# Mutations in a minibinder against a RelE/ParE family toxin

The target is a RelE/ParE family toxin from a type II toxin-antitoxin system of Aurantiacibacter xanthus, possibly a single domain of the protein. Its binding site combines strands with flanking helices and loops, mixing hydrophobic side chains with several arginines and acidic residues.

Target sequence: MLAKNVQLCDRGMRLIGRPLLLRMAEDADENLQDDLRAFAAEVETASWNSSKSLKRAFPEARIEGRRALVDLDERHCAVIIVDYERSVTVVEYAGLRAEYQTAAATAAKSGRRK

Starting binder sequence: SEKEEFLEELYEILEDLFDEDKELRKLVKKIFKQIVKILKKPPTETTKDEFAEIFFELGKIIKKFPESFEILEEFKDKIIDFILAN

The 86-residue binder meets the site through helices 3 and 4. Every complex described here is a model, and every binding outcome is a prediction rather than a measurement. Each design builds on the best design so far and is compared with it.

## D49G

Binder D49, in helix 3, rests against target P19. With glycine here, computed binding goes down sharply. G49 keeps no steady contact with the target, and glycine's flexibility may also weaken the helix.

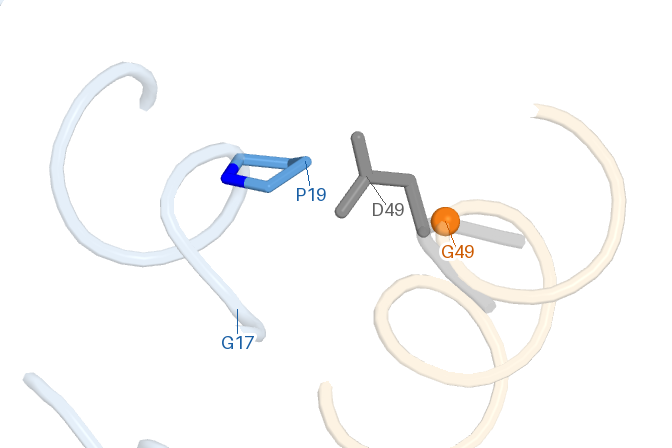
D49G near target G17 and P19, with the old side chain gray, the new one orange and target residues blue. Here and below, any dashes link polar atoms that lie close in one sampled model; a bond that most other predictions lack is treated as absent in the text.

## A52N

Binder A52 lies against target G17 and P19. The asparagine design underperforms in silico. N52 touches G17 but not P19, and binder K48 loses target I16. A larger, polar group probably fits poorly so close to the target backbone.

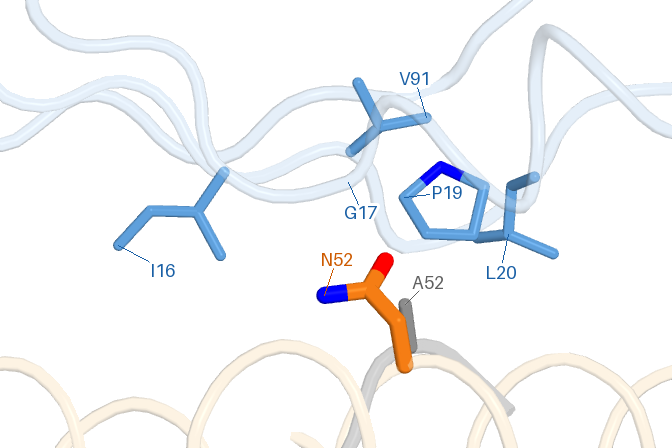
A52N with target I16, G17, P19, L20 and V91.

## K76Y

In helix 4, binder K76 leans on target E92. Tyrosine sends computed binding far down, and the model cannot place the binder reliably. A rigid, neutral ring may be a poor substitute for a flexible, positive chain beside this glutamate.

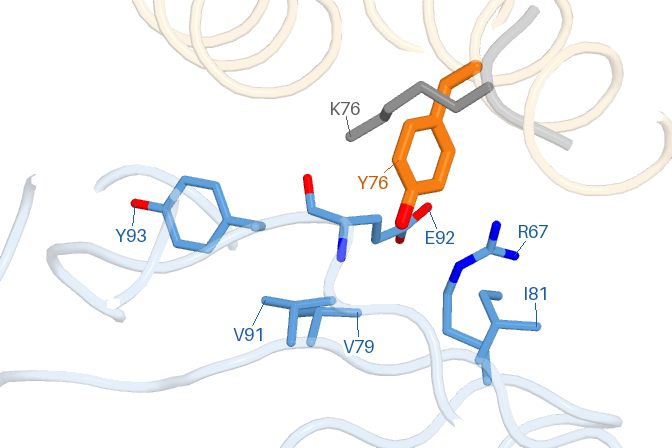
K76Y, laid onto the earlier design's pose, near target R67, I81, E92 and Y93.

## K63N

Binder K63 lies along target E99 and forms a salt bridge with it. Computed binding goes down with asparagine. N63 still reaches E99, but through a hydrogen bond, while binder E73 loses its hydrogen bond to target Y100. The missing charge pair is a likely cause.

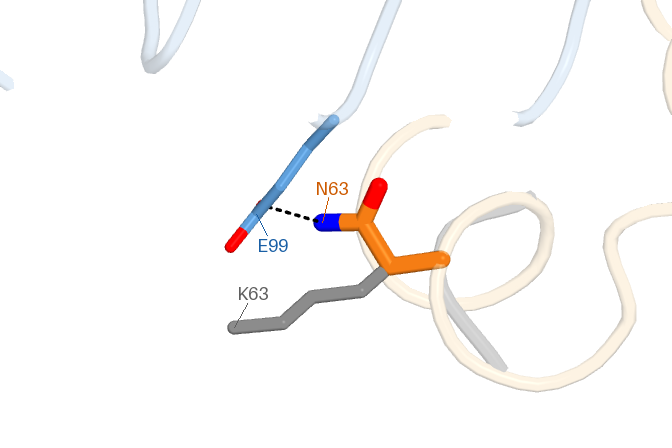
K63N beside target E99.

## E53M

Binder E53 forms a salt bridge with target R23. The methionine design outperforms the starting binder in silico and becomes the best design so far. M53 settles against target P19 and L20, although A52 loses P19 and E73 loses its hydrogen bond to Y100. Covering this nonpolar patch appears to be worth more than the salt bridge.

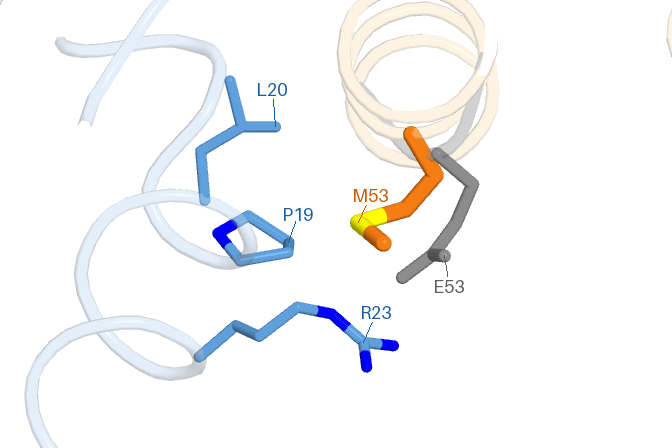
E53M with target P19, L20 and R23.

## K48R/E73R/L84D

Binder K48 touches target I16 near the like-charged R14, and E73 pairs with target R67 near the like-charged E92. L84 contacts target D83 and V88 and makes a backbone hydrogen bond with R86. Mutated together, they give a design that underperforms badly in silico, with no dependable binding pose. R73 could repel R67 and D84 could repel D83, but the individual effects cannot be separated.

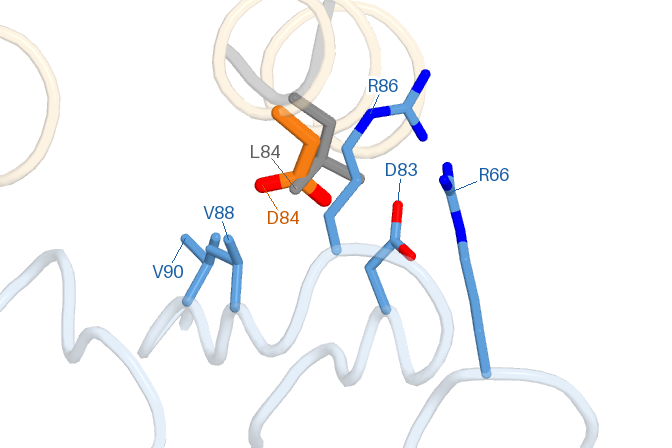
L84D, laid onto the earlier design's pose, near target D83, R86 and V88.

## M53L/P66K/D77T

Binder M53 covers target P19 and L20, P66 meets A103 and T106, and D77 forms salt bridges with R66 and R67. Computed binding goes down for this combination. L53 retains only P19, K66 grazes T106, and T77 merely brushes R66. Binder F55 gains target V90, but F69 loses Y100 and A104. Lost packing and lost charge pairs may both contribute.

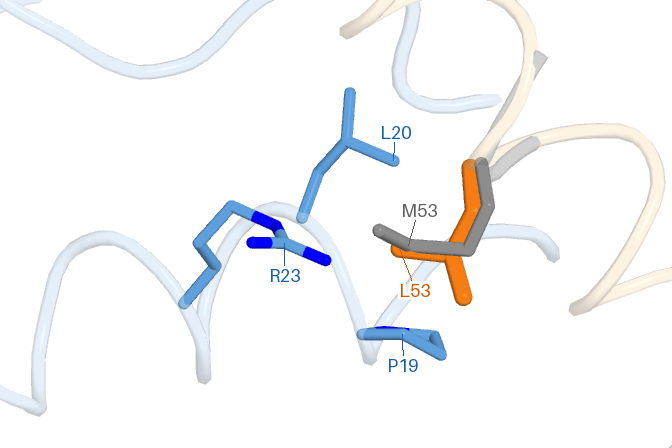
M53L with target P19, L20 and R23.

## E45D

Binder E45 makes a salt bridge with target R14. Shortening it to aspartate leaves computed binding essentially unchanged, and the mutation is not kept. D45 preserves the bridge, though binder F69 loses target Y100. Charge seems to matter more here than length.

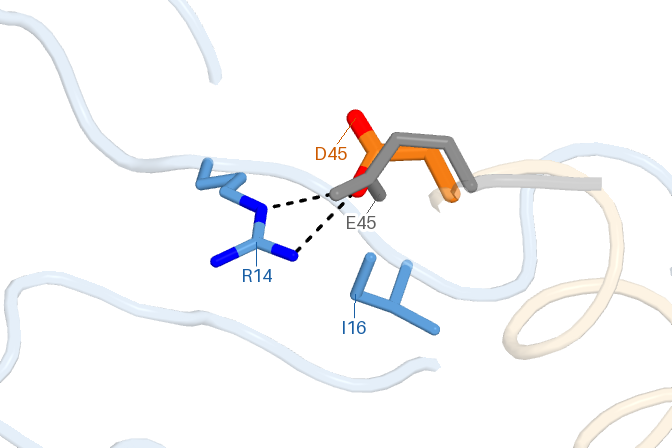
E45D beside target R14 and I16.

## L84F

Binder L84 sits against target D83 and V88, with a backbone hydrogen bond to R86. With phenylalanine, the design underperforms in silico. F84 keeps these contacts and adds target I81 and V90, but elsewhere K63 loses packing with E99, and F69 with Y100 and A103. The larger ring may shift the binder, gaining locally at the expense of distant contacts.

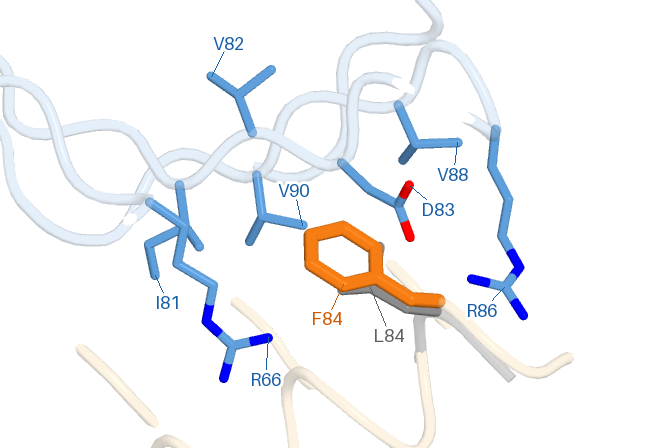
L84F among target I81, D83, R86, V88 and V90.

## F56Y

Binder F56 lies against target L20 and R23. Tyrosine performs about equally in silico, so phenylalanine stays. Y56 still packs against R23 and now hydrogen-bonds to it, but leaves L20. The polar gain and hydrophobic loss plausibly cancel.

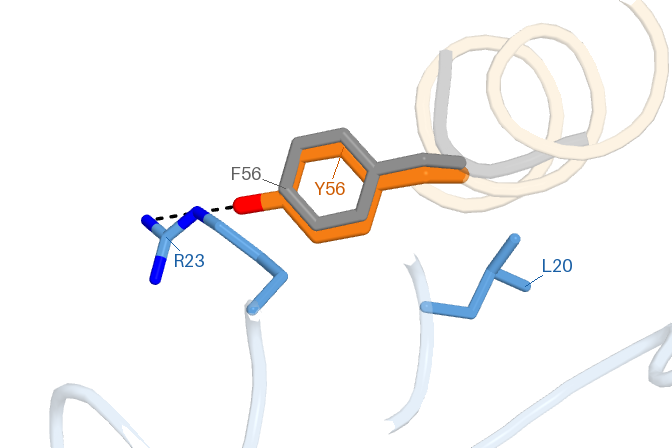
F56Y with target L20 and R23.

## I83A

Binder I83 makes a hydrophobic contact with target I16. Trimming it to alanine brings computed binding down. A83 appears too short to hold the contact, and new packing of binder I80 against V90 and L84 against R86 does not seem to compensate.

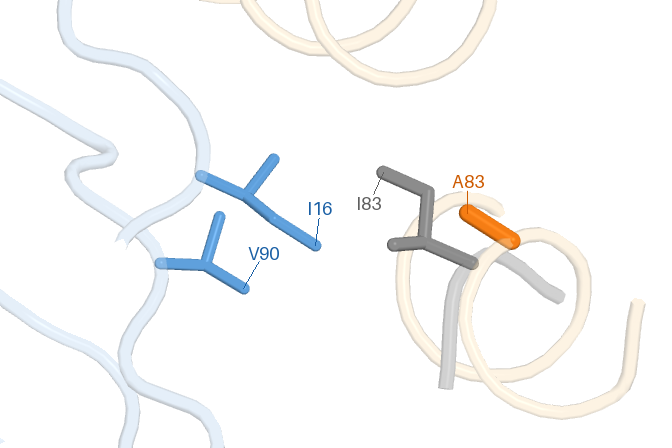
I83A near target I16 and V90.

## A52L

In the best design so far, binder A52 only lightly touches target G17, L20 and V91. The leucine design underperforms by a wide margin in silico. L52 presses against G17. Since both polar asparagine and nonpolar leucine fare worse than alanine, limited room is the likely explanation.

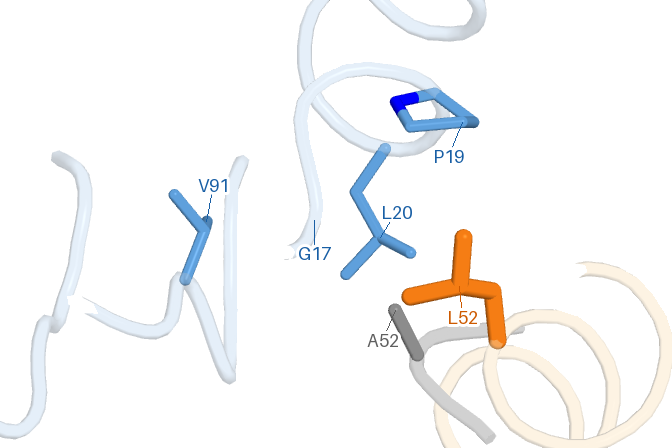
A52L with target G17, P19, L20 and V91.

## E45D/M53E/F69A

Binder E45 pairs with target R14, M53 covers P19 and L20, and F69 spans Y100, A103, A104 and A107. With all three mutated, computed binding holds about level, and the design is not carried forward.

D45 keeps R14 and adds I16, E53 restores the R23 salt bridge, and A69 retains only A107. Among other shifts, binder A52 regains P19 and F55 moves from E92 to L20, while E73 loses its bridge to R67. The contacts do not readily explain why giving up both methionine and the aromatic ring costs so little.

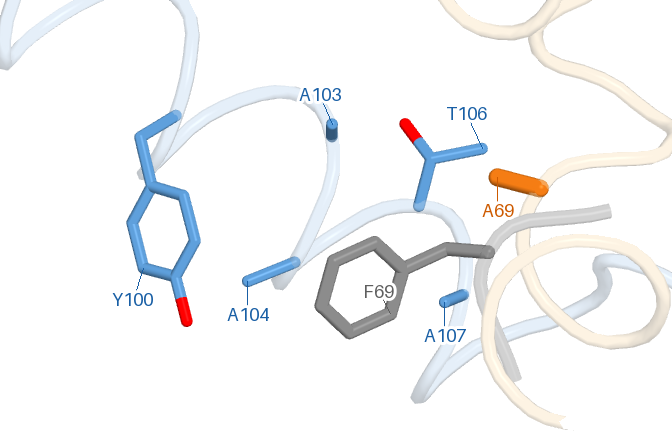
F69A with target Y100, A103, A104 and A107.

## F69Y/E70M/I80K

Binder F69 rests on the target helix from Y100 to A107, E70 skims A107, and I80 contacts target I81. Computed binding goes down steeply for the triple mutant, whose position on the target is uncertain. Placing a lysine charge against I81 could be costly, as could crowding from the tyrosine hydroxyl, but no mutation is isolated.

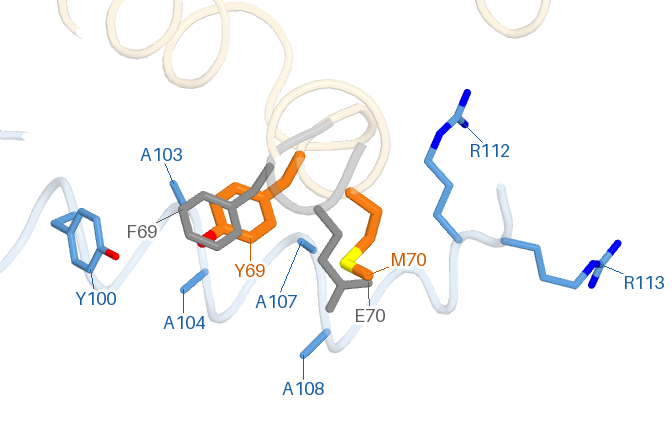
F69Y and E70M near target Y100, A103, A104, A107, R112 and R113.

## E45R/F55Y/E70K

Binder E45 bridges to target R14, F55 lies against E92, and E70 sits at the edge of A107. This design strongly underperforms in silico, and no trustworthy pose emerges. The charge reversals would put positive groups near target R14 and the R112/R113 loop. Repulsion is plausible, though F55Y may also contribute.

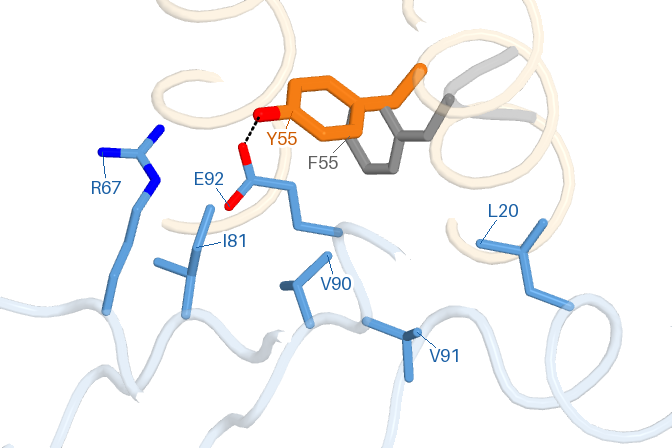
F55Y with target L20, V90, V91 and E92.

## E12S/E45D/G59W

Binder E12, in helix 1, and G59, in helix 3, have no steady target contacts, while E45 pairs with R14. Computed binding goes up, making this the best design so far, with all three mutations carried forward alongside E53M.

W59 reaches target Y93, E99, Y100 and A103, while binder K63 loses its packing against E99. S12 stays out of contact, and D45 keeps the salt bridge. Tryptophan filling unused space is the likeliest source of the gain, given that E45D alone makes little difference, but G59W is not tested separately.

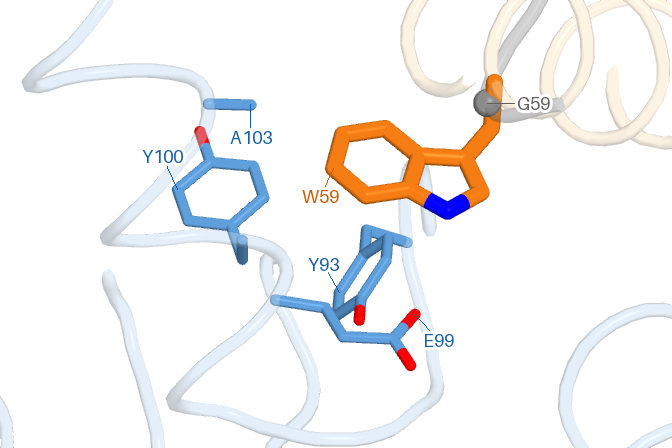
G59W among target Y93, E99, Y100 and A103.

## K60Q

Binder K60 has no lasting contact with the target. Computed binding goes down when glutamine replaces it, so lysine stays. Q60 just grazes target Y93 and E99, and binder D77 gains a backbone hydrogen bond with R66, but F69 and E70 both lose A107. Removing a positive charge near E99 may matter, although the contacts leave the cause unclear.

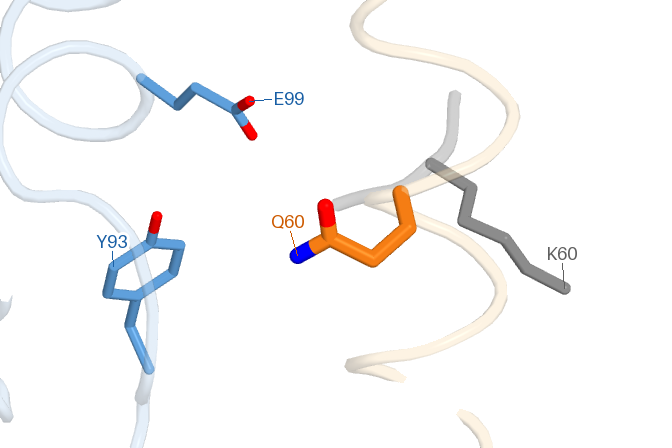
K60Q near target Y93 and E99.

## The resulting design

The best design overall carries E12S/E45D/E53M/G59W. It far outperforms the starting binder in silico, and its interface is predicted with confidence.

Final binder sequence: SEKEEFLEELYSILEDLFDEDKELRKLVKKIFKQIVKILKKPPTDTTKDEFAMIFFELWKIIKKFPESFEILEEFKDKIIDFILAN

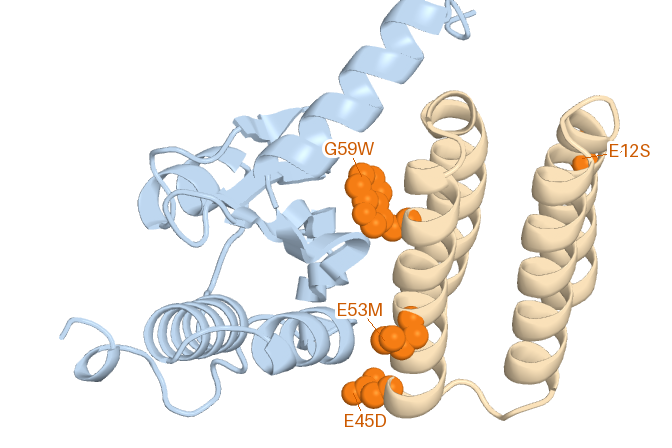
The final complex, with the target pale blue, the binder pale orange and side chains that differ from the start as orange spheres.

## What this target wants from a binder

The predictions favor hydrophobic side chains at well-defined patches: methionine at binder position 53 over target P19 and L20, isoleucine at 83 against target I16, leucine at 84 beside V88, and probably tryptophan at 59 against Y93 and Y100. Position 56 accepts phenylalanine or tyrosine. F69 covers the Y100–A107 helix, though its necessity is unproven.

Around these, the models favor complementary charge: either acidic residue at binder position 45 for target R14, and lysines at 63 and 76 for E99 and E92. Lysine also beats glutamine at 60. Binder E73, D77 and D81 pair with target R66 and R67, but none is tested alone.

The predictions argue against enlarging binder A52 or L84, trimming I83, and replacing D49 with glycine or K76 with tyrosine. Positive charges facing the target's arginines also look risky, although that evidence comes from combined mutations.